Scientist: The target is small ribosomal subunit protein bS6: MAKMVNYESIFVVNPQLEDEKIKEIIEKMKSLVESNAQLEKIEEWGKKKLAYEIAKQKEGYYVLMQFTAEPNFPAELERVYKITEGVIRYLIVKRDEKE

The starting binder is a nanobody: ELQLVESGGGLVQAGGSLTVSCAASGSISRILTMGWSRQAPGKERELVAEITADGDTDYADTVKGRFTISRDNAKNTLYLQMNSLKPEDTAMYYCAALRLSGRRRELKAYWGQGTQVTVSG

Modelled complex:
């Protein structure tokens, strides 16, 4: 049987893009996860300034996804993040049950 | 809770090299980015270098070509290799991390206590 793992990912979209483009990027990522995994939650956290003075960067539009997938899917999600114009940061992790 | 502890600071002659380290412990998952900032007396804290979770790096113009940020994920340790040091690099160097807090729907910043780098001559 295939092993399924619980993941979460945050991705950050350039907040200076038109709202329509931001939504297009979000829908692209949502659809990718729905097609390859079981999407359990998607939350738009919206435009936020980074909380610390450690990065030369603008505000970001933050989106959280939680999903269950085979272990080979996160590499594909990472690949798509890297090639999608407007995605300026991302993180994919196994969900920490202690959190 | 995420804890960051810097080490490796000290006194070094102009033109010399020094590596500072930052050991991360505790809640080390969900870190979006890590980096180094510095603060010289009477000056505001400034970003020196950043490394994202996927390995992308960025540097302040004042240190490009001289400083290299890196991360050893097996040891949960962040490094800053500083070469061709100048007196103006004298500062307290702080390790920082942005960590995701899903419960509060925010990124939380964590800072170490800092390590002093003094460049003489």
């Amino acid at each position: 049987m295939a092993k399924m793992v619980n993941y979460e990912s945050i991705f950050v979209v350039n907040p200076q893009l038109e709202d329509e483009k931001i939504k297009e990027i979000i829908e692209k990522m949502k659809s990718l996860v729905e097609s390859n995994a079981q999407l359990e939650k998607i939350e738009e956290w919206g435009k936020k300034k980074l909380a610390y003075e450690i990065a030369k960067q603008k505000e970001g539009y933050y989106v959280l996804m939680q999903f269950t997938a085979e272990p080979n899917f996160p590499a594909e999600l990472e690949r798509v993040y890297k090639i999608t114009e407007g995605v300026i940061r991302y993180l994919i992790v196994k969900r920490d049950e202690k959190e | 809770e995420l804890q960051l502890v810097e080490s490796g600071g000290g006194l070094v002659q102009a033109g010399g090299s020094l590596t500072v380290s930052c050991a991360a412990s505790g809640s080390i998952s969900r870190i979006l980015t890590m980096g180094w900032s510095r603060q010289a007396p009477g000056k505001e804290r400034e970003l020196v270098a950043e490394i994202t979770a996927d390995g992308d790096t960025d540097y302040a113009d004042t240190v490009k070509g001289r400083f290299t940020i890196s991360r050893d994920n097996a040891k949960n340790t962040l490094y800053l290799q500083m070469n061709s040091l100048k007196p103006e690099d004298t500062a307290m160097y702080y390790c920082a991390a942005l960590r995701l807090s899903g419960r509060r729907r925010e990124l939380k910043a964590y800072w170490g206590q800092g390590t002093q780098v003094t460049v003489s001559g």

Where do they meet?

Colleague: Mostly on the target's strands, where Ile10, Trp45, Leu50 and Tyr90 offer nonpolar surface amid charged residues such as Glu8, Glu43 and Arg89, and along its stretch from Glu53 to Lys56. Numbering is sequential along each chain, not by an antibody scheme. All structures here are computed, and every outcome comes from comparing predicted interfaces, not from measurement.

Scientist: Quick check on lysine in place of the binder's Arg99, in CDR3: gain, loss, or wash?

Colleague: A predicted loss. Arg99 forms a salt bridge with target Glu99, while lysine finds no lasting partner. The charge is the same, so arginine's reach may be what matters in this design. The start remains the running best.

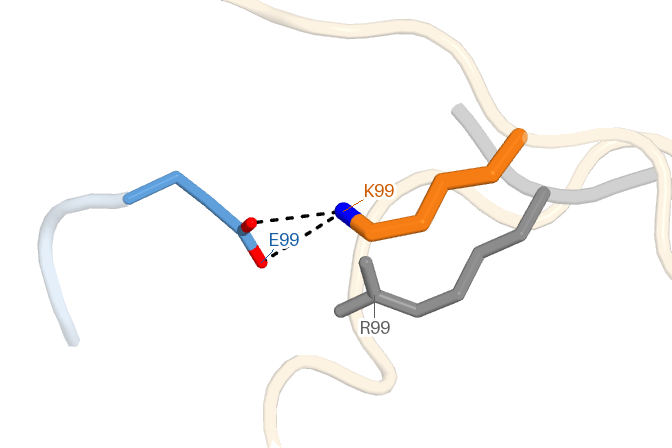
Lysine in place of Arg99 near target Glu99, with the old side chain gray, the new one orange and target residues blue. In every panel, a dashed line is a polar contact in that particular model; the text follows the consensus of the predictions, so the two can differ.

Scientist: Characterise the outcome of tyrosine in place of Arg30, in CDR1.

Colleague: Essentially unchanged predicted binding, so it isn't kept. Arginine makes salt bridges with target Glu8 and Glu99. Tyrosine hydrogen-bonds to Glu8 and rests against it and target Val93, which plausibly makes up for the missing charge.

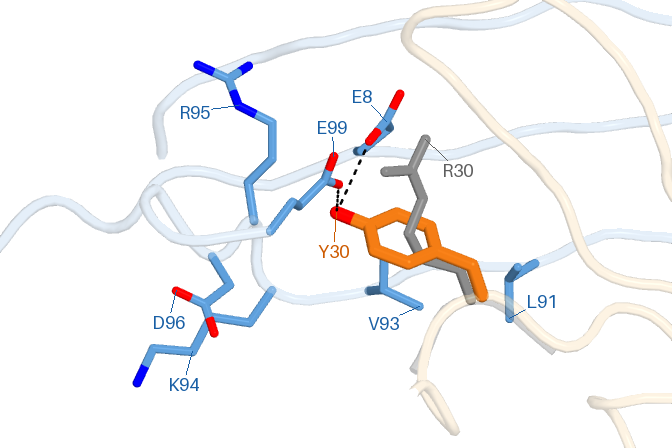
Tyrosine in place of Arg30, with target Glu8, Val93 and Glu99.

Scientist: Suppose glycine goes in place of Asp54, in CDR2. What happens?

Colleague: Probably little change, by the prediction. Aspartate lies against target Tyr90 and hydrogen-bonds to it, whereas glycine only grazes that area. Binder Asp58 also loses its salt bridge to target Lys56. These contacts seem dispensable here, and the running best stands.

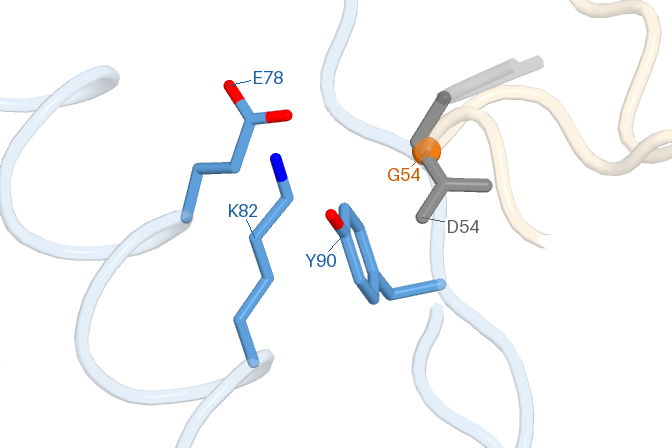
Glycine in place of Asp54, with target Glu78, Lys82 and Tyr90.

Scientist: Do arginine in place of Ser29, in CDR1, and isoleucine in place of Leu100, in CDR3, make the binder stickier?

Colleague: No, about equally sticky as modelled. Position 29 hardly reaches the target either way. Isoleucine keeps leucine's contact with target Trp45 and adds Ile10, while binder Leu32 picks up target Leu91. The extra packing brings no clear benefit, and neither mutation is kept.

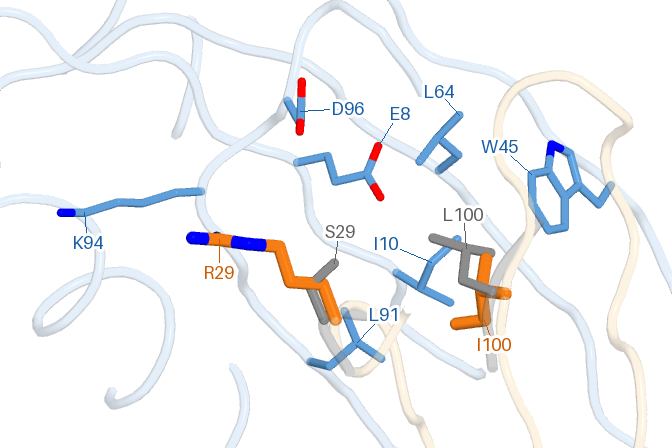
Arginine in place of Ser29 and isoleucine in place of Leu100, with target Ile10, Trp45, Lys94 and Asp96.

Scientist: Glutamate in place of Asp58, in CDR2, and glutamate in place of Arg105, in CDR3: gain, loss, or wash?

Colleague: A large predicted loss. Asp58 pairs with target Lys56. Arg105 pairs with target Glu43, lies against Trp45 and hydrogen-bonds to the Glu44 backbone. The variant can't be placed reliably, so its contacts are unknown. Reversing a charge beside Glu43 could cause repulsion, but this step doesn't separate the mutations.

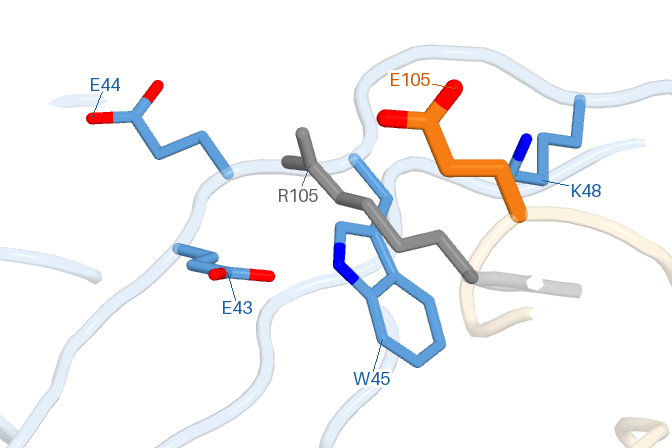
Glutamate in place of Arg105, with target Glu43, Glu44, Trp45 and Lys48.

Scientist: How would you characterise serine in place of Gly102, in CDR3?

Colleague: Improved predicted binding. Glycine only brushes target Trp45, while serine hydrogen-bonds to target Glu8 and touches Leu64. Binder Leu100 also gains contact with target Leu91. A small hydroxyl donor seems well suited to that carboxylate. This becomes the running best, so Ser102 carries forward.

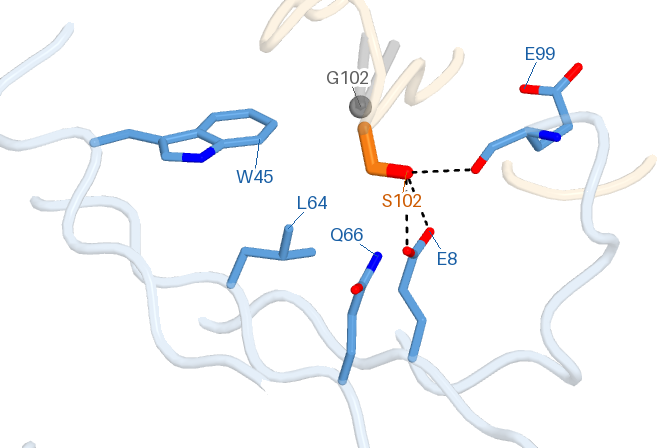
Serine in place of Gly102, with target Glu8, Trp45 and Leu64.

Scientist: Suppose that design gets aspartate in place of Ala109, in CDR3. What follows?

Colleague: Little change is expected. Alanine just skims target Ile54, and aspartate settles against target Tyr52. Meanwhile binder Leu47 loses target Ala55, and binder Leu100 loses target Leu91. The changes may offset each other, and alanine stays.

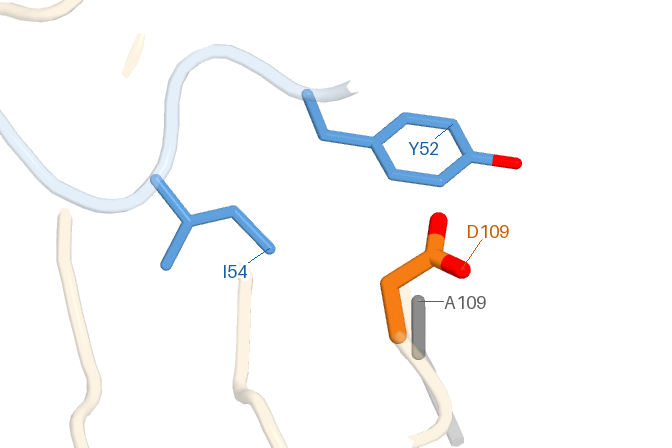
Aspartate in place of Ala109, with target Tyr52 and Ile54.

Scientist: Does leucine in place of Arg30 make the binder stickier?

Colleague: No, far less sticky in the prediction. Leucine keeps the contact arginine has here with target Val93, but gives up the salt bridges to Glu8 and Glu99. Packing by binder Leu98 and Leu100 thins too. Since tyrosine is tolerated and still bonds to Glu8, the likely requirement is a polar partner for that acid.

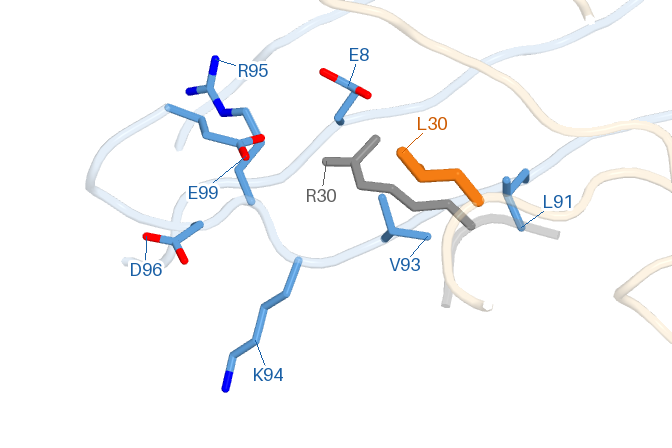
Leucine in place of Arg30, with target Glu8, Val93 and Glu99.

Scientist: Quick check on glutamate in place of Ser102: gain, loss, or wash?

Colleague: A computed loss. Glutamate gains a salt bridge with target Lys41, a hydrogen bond to Gln66 and contact with Trp45. But it puts a negative charge beside target Glu8, where serine makes a hydrogen bond. That repulsion probably outweighs the additions, so serine stays.

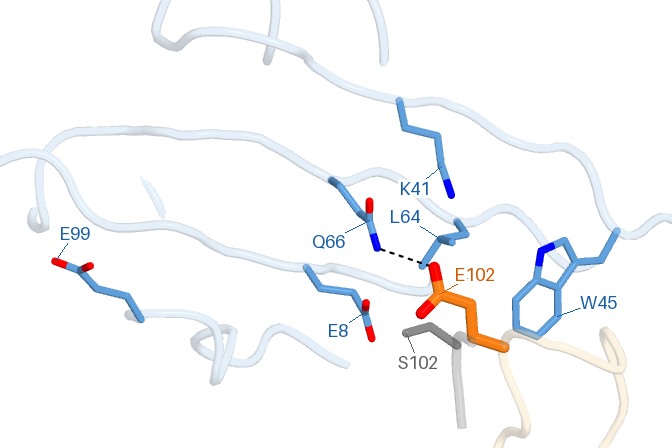
Glutamate in place of Ser102, with target Glu8, Lys41, Trp45 and Gln66.

Scientist: Characterise valine in place of Arg30 together with asparagine in place of Tyr59, in CDR2.

Colleague: Impaired binding, as modelled. Valine touches target Val93 but can't pair with Glu8 or Glu99. Tyr59 has a backbone hydrogen bond to target Lys56, which asparagine scarcely reaches. The result echoes leucine at position 30, though either mutation could contribute. Both are dropped.

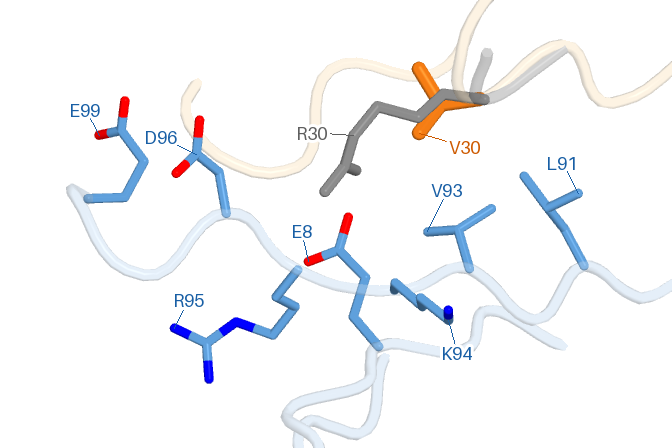
Valine in place of Arg30, with target Glu8, Val93 and Glu99.

Scientist: Suppose leucine goes in place of Arg99. What happens to binding?

Colleague: Probably little, the prediction says. In the running best, unlike the start, Arg99 has no persistent target contact, and leucine makes none either. Having no salt bridge to lose may be why this step differs from the lysine one. Arginine stays.

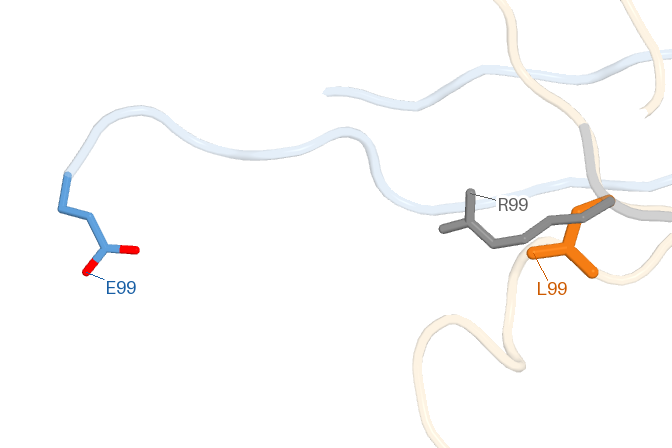
Leucine in place of Arg99, with target Glu99.

Scientist: Does valine in place of Leu100 make it stickier?

Colleague: Yes, it is predicted to be stickier. Both side chains sit against target Ile10, Trp45 and Leu91, and binder Thr33 loses a hydrogen bond to target Arg89, so the contacts don't explain the gain. Perhaps the shorter side chain fits this hydrophobic patch more comfortably. Val100 joins Ser102 in the running best.

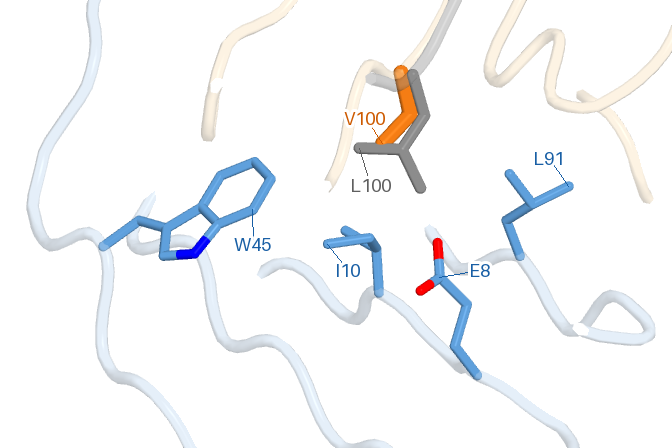
Valine in place of Leu100, with target Ile10, Trp45 and Leu91.

Scientist: Histidine in place of Ser102 and glutamine in place of Arg103, both in CDR3: gain, loss, or wash?

Colleague: A predicted loss. Histidine leans on target Glu8 and Trp45 without serine's hydrogen bond to Glu8. Arg103 has only faint contact with target Glu97 and Lys98, and glutamine holds onto nothing. The missing hydrogen bond is a plausible cause, but the paired mutations leave that open.

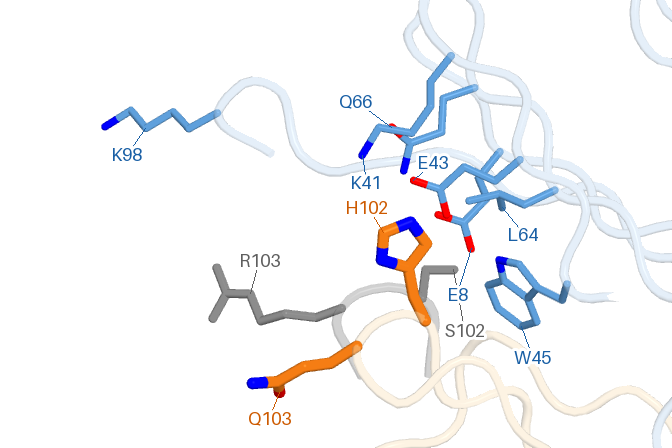
Histidine in place of Ser102 and glutamine in place of Arg103, with target Glu8, Trp45 and Lys98.

Scientist: Characterise the outcome of alanine in place of Leu107, in CDR3.

Colleague: Computed binding is about unchanged. Leucine touches target Leu50 and Tyr62, while alanine keeps only Tyr62. Binder Glu50 also loses a hydrogen bond to the backbone of target Lys56. Bulk seems optional at 107, but with no gain, leucine stays.

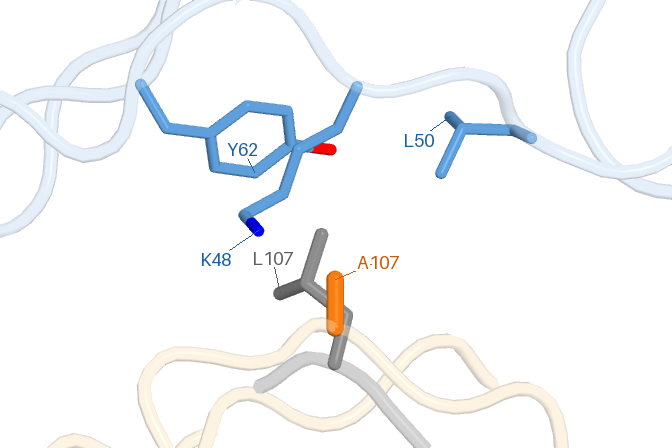
Alanine in place of Leu107, with target Lys48, Leu50 and Tyr62.

Scientist: Suppose phenylalanine goes in place of Leu98, also in CDR3. What then?

Colleague: Binding is expected to weaken. Leucine nestles against target Leu50 and Ile54, whereas phenylalanine meets Leu50, Ala51 and Tyr52. The binder's framework contacts shift too: Ser37 moves its hydrogen bond from the backbone of target Glu53 to that of Tyr52, and binder Leu47 loses target Ile54. The larger ring may push this stretch out of register, and it isn't kept.

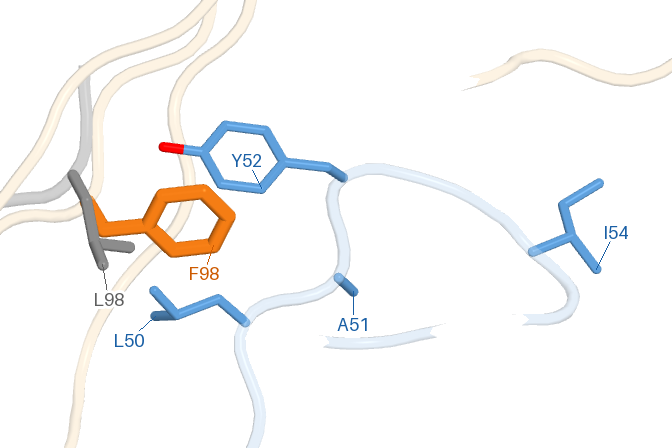
Phenylalanine in place of Leu98, with target Leu50, Ala51, Tyr52 and Ile54.

Scientist: Do glycine in place of Asp54 and asparagine in place of Ser101, in CDR3, make the binder stickier?

Colleague: Yes, stickier as modelled, and both carry forward. Glycine gives up most of aspartate's contact with target Tyr90, and position 101 only brushes target Trp45 before and after. Binder Ser102 gains packing against Trp45, while binder Glu50 loses its hydrogen bond to the target Lys56 backbone. CDR3 may settle better. Glycine alone is neutral on the starting design, but neither mutation is isolated on this one, so the credit goes to the pair.

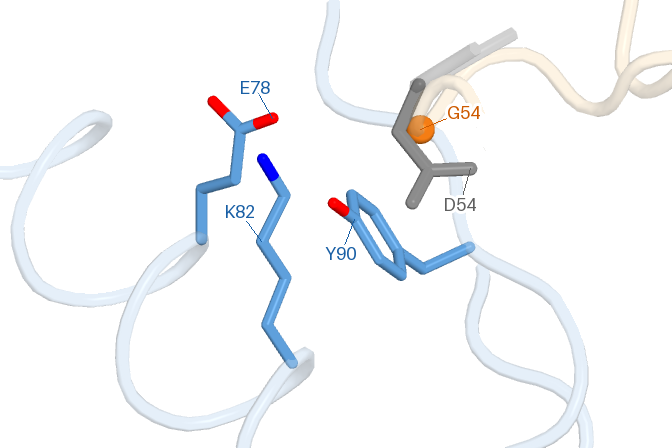
Glycine in place of Asp54, with target Glu78, Lys82 and Tyr90.

Scientist: Which design is best overall?

Colleague: The one carrying Gly54, Val100, Asn101 and Ser102. It ranks far above the start, with a confidently predicted interface. Its sequence is: ELQLVESGGGLVQAGGSLTVSCAASGSISRILTMGWSRQAPGKERELVAEITAGGDTDYADTVKGRFTISRDNAKNTLYLQMNSLKPEDTAMYYCAALRVNSRRRELKAYWGQGTQVTVSG

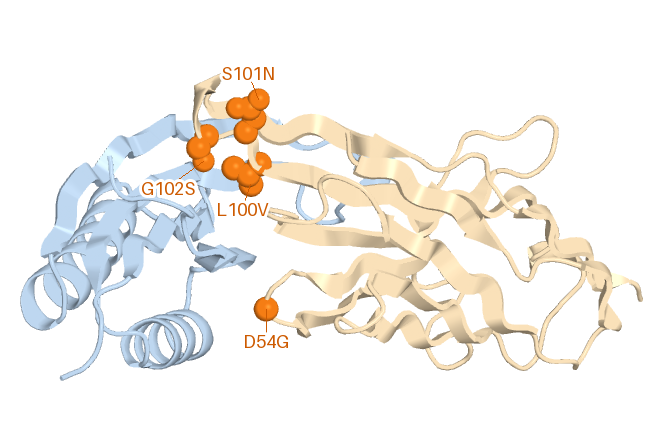
The whole final complex, with the target pale blue, the binder pale orange and side chains that differ from the start as orange spheres.

Scientist: So what does this target want from a binder?

Colleague: The predictions favor polar partners for target Glu8: arginine at binder position 30, with tyrosine tolerated, and a small hydrogen-bond donor, serine, at 102. They favor compact valine at 100 against target Ile10 and Trp45, leucine at 98 against target Leu50 and Ile54, and Gly54 together with Asn101.

The modelled interface also pairs binder Arg105 with target Glu43, binder Asp58 with target Lys56, and binder Glu50 with target Arg89. Binder Leu32 covers target Tyr90, and framework Ser37, Leu47 and Trp111 hold the stretch around target Glu53, though no step varies them. Binder positions 107 and 109 look more forgiving.

The predictions argue against a purely aliphatic side chain at 30, an acid at 102, a bulky ring at 98, glutamates at 58 and 105 together, and lysine at 99 where arginine holds a salt bridge.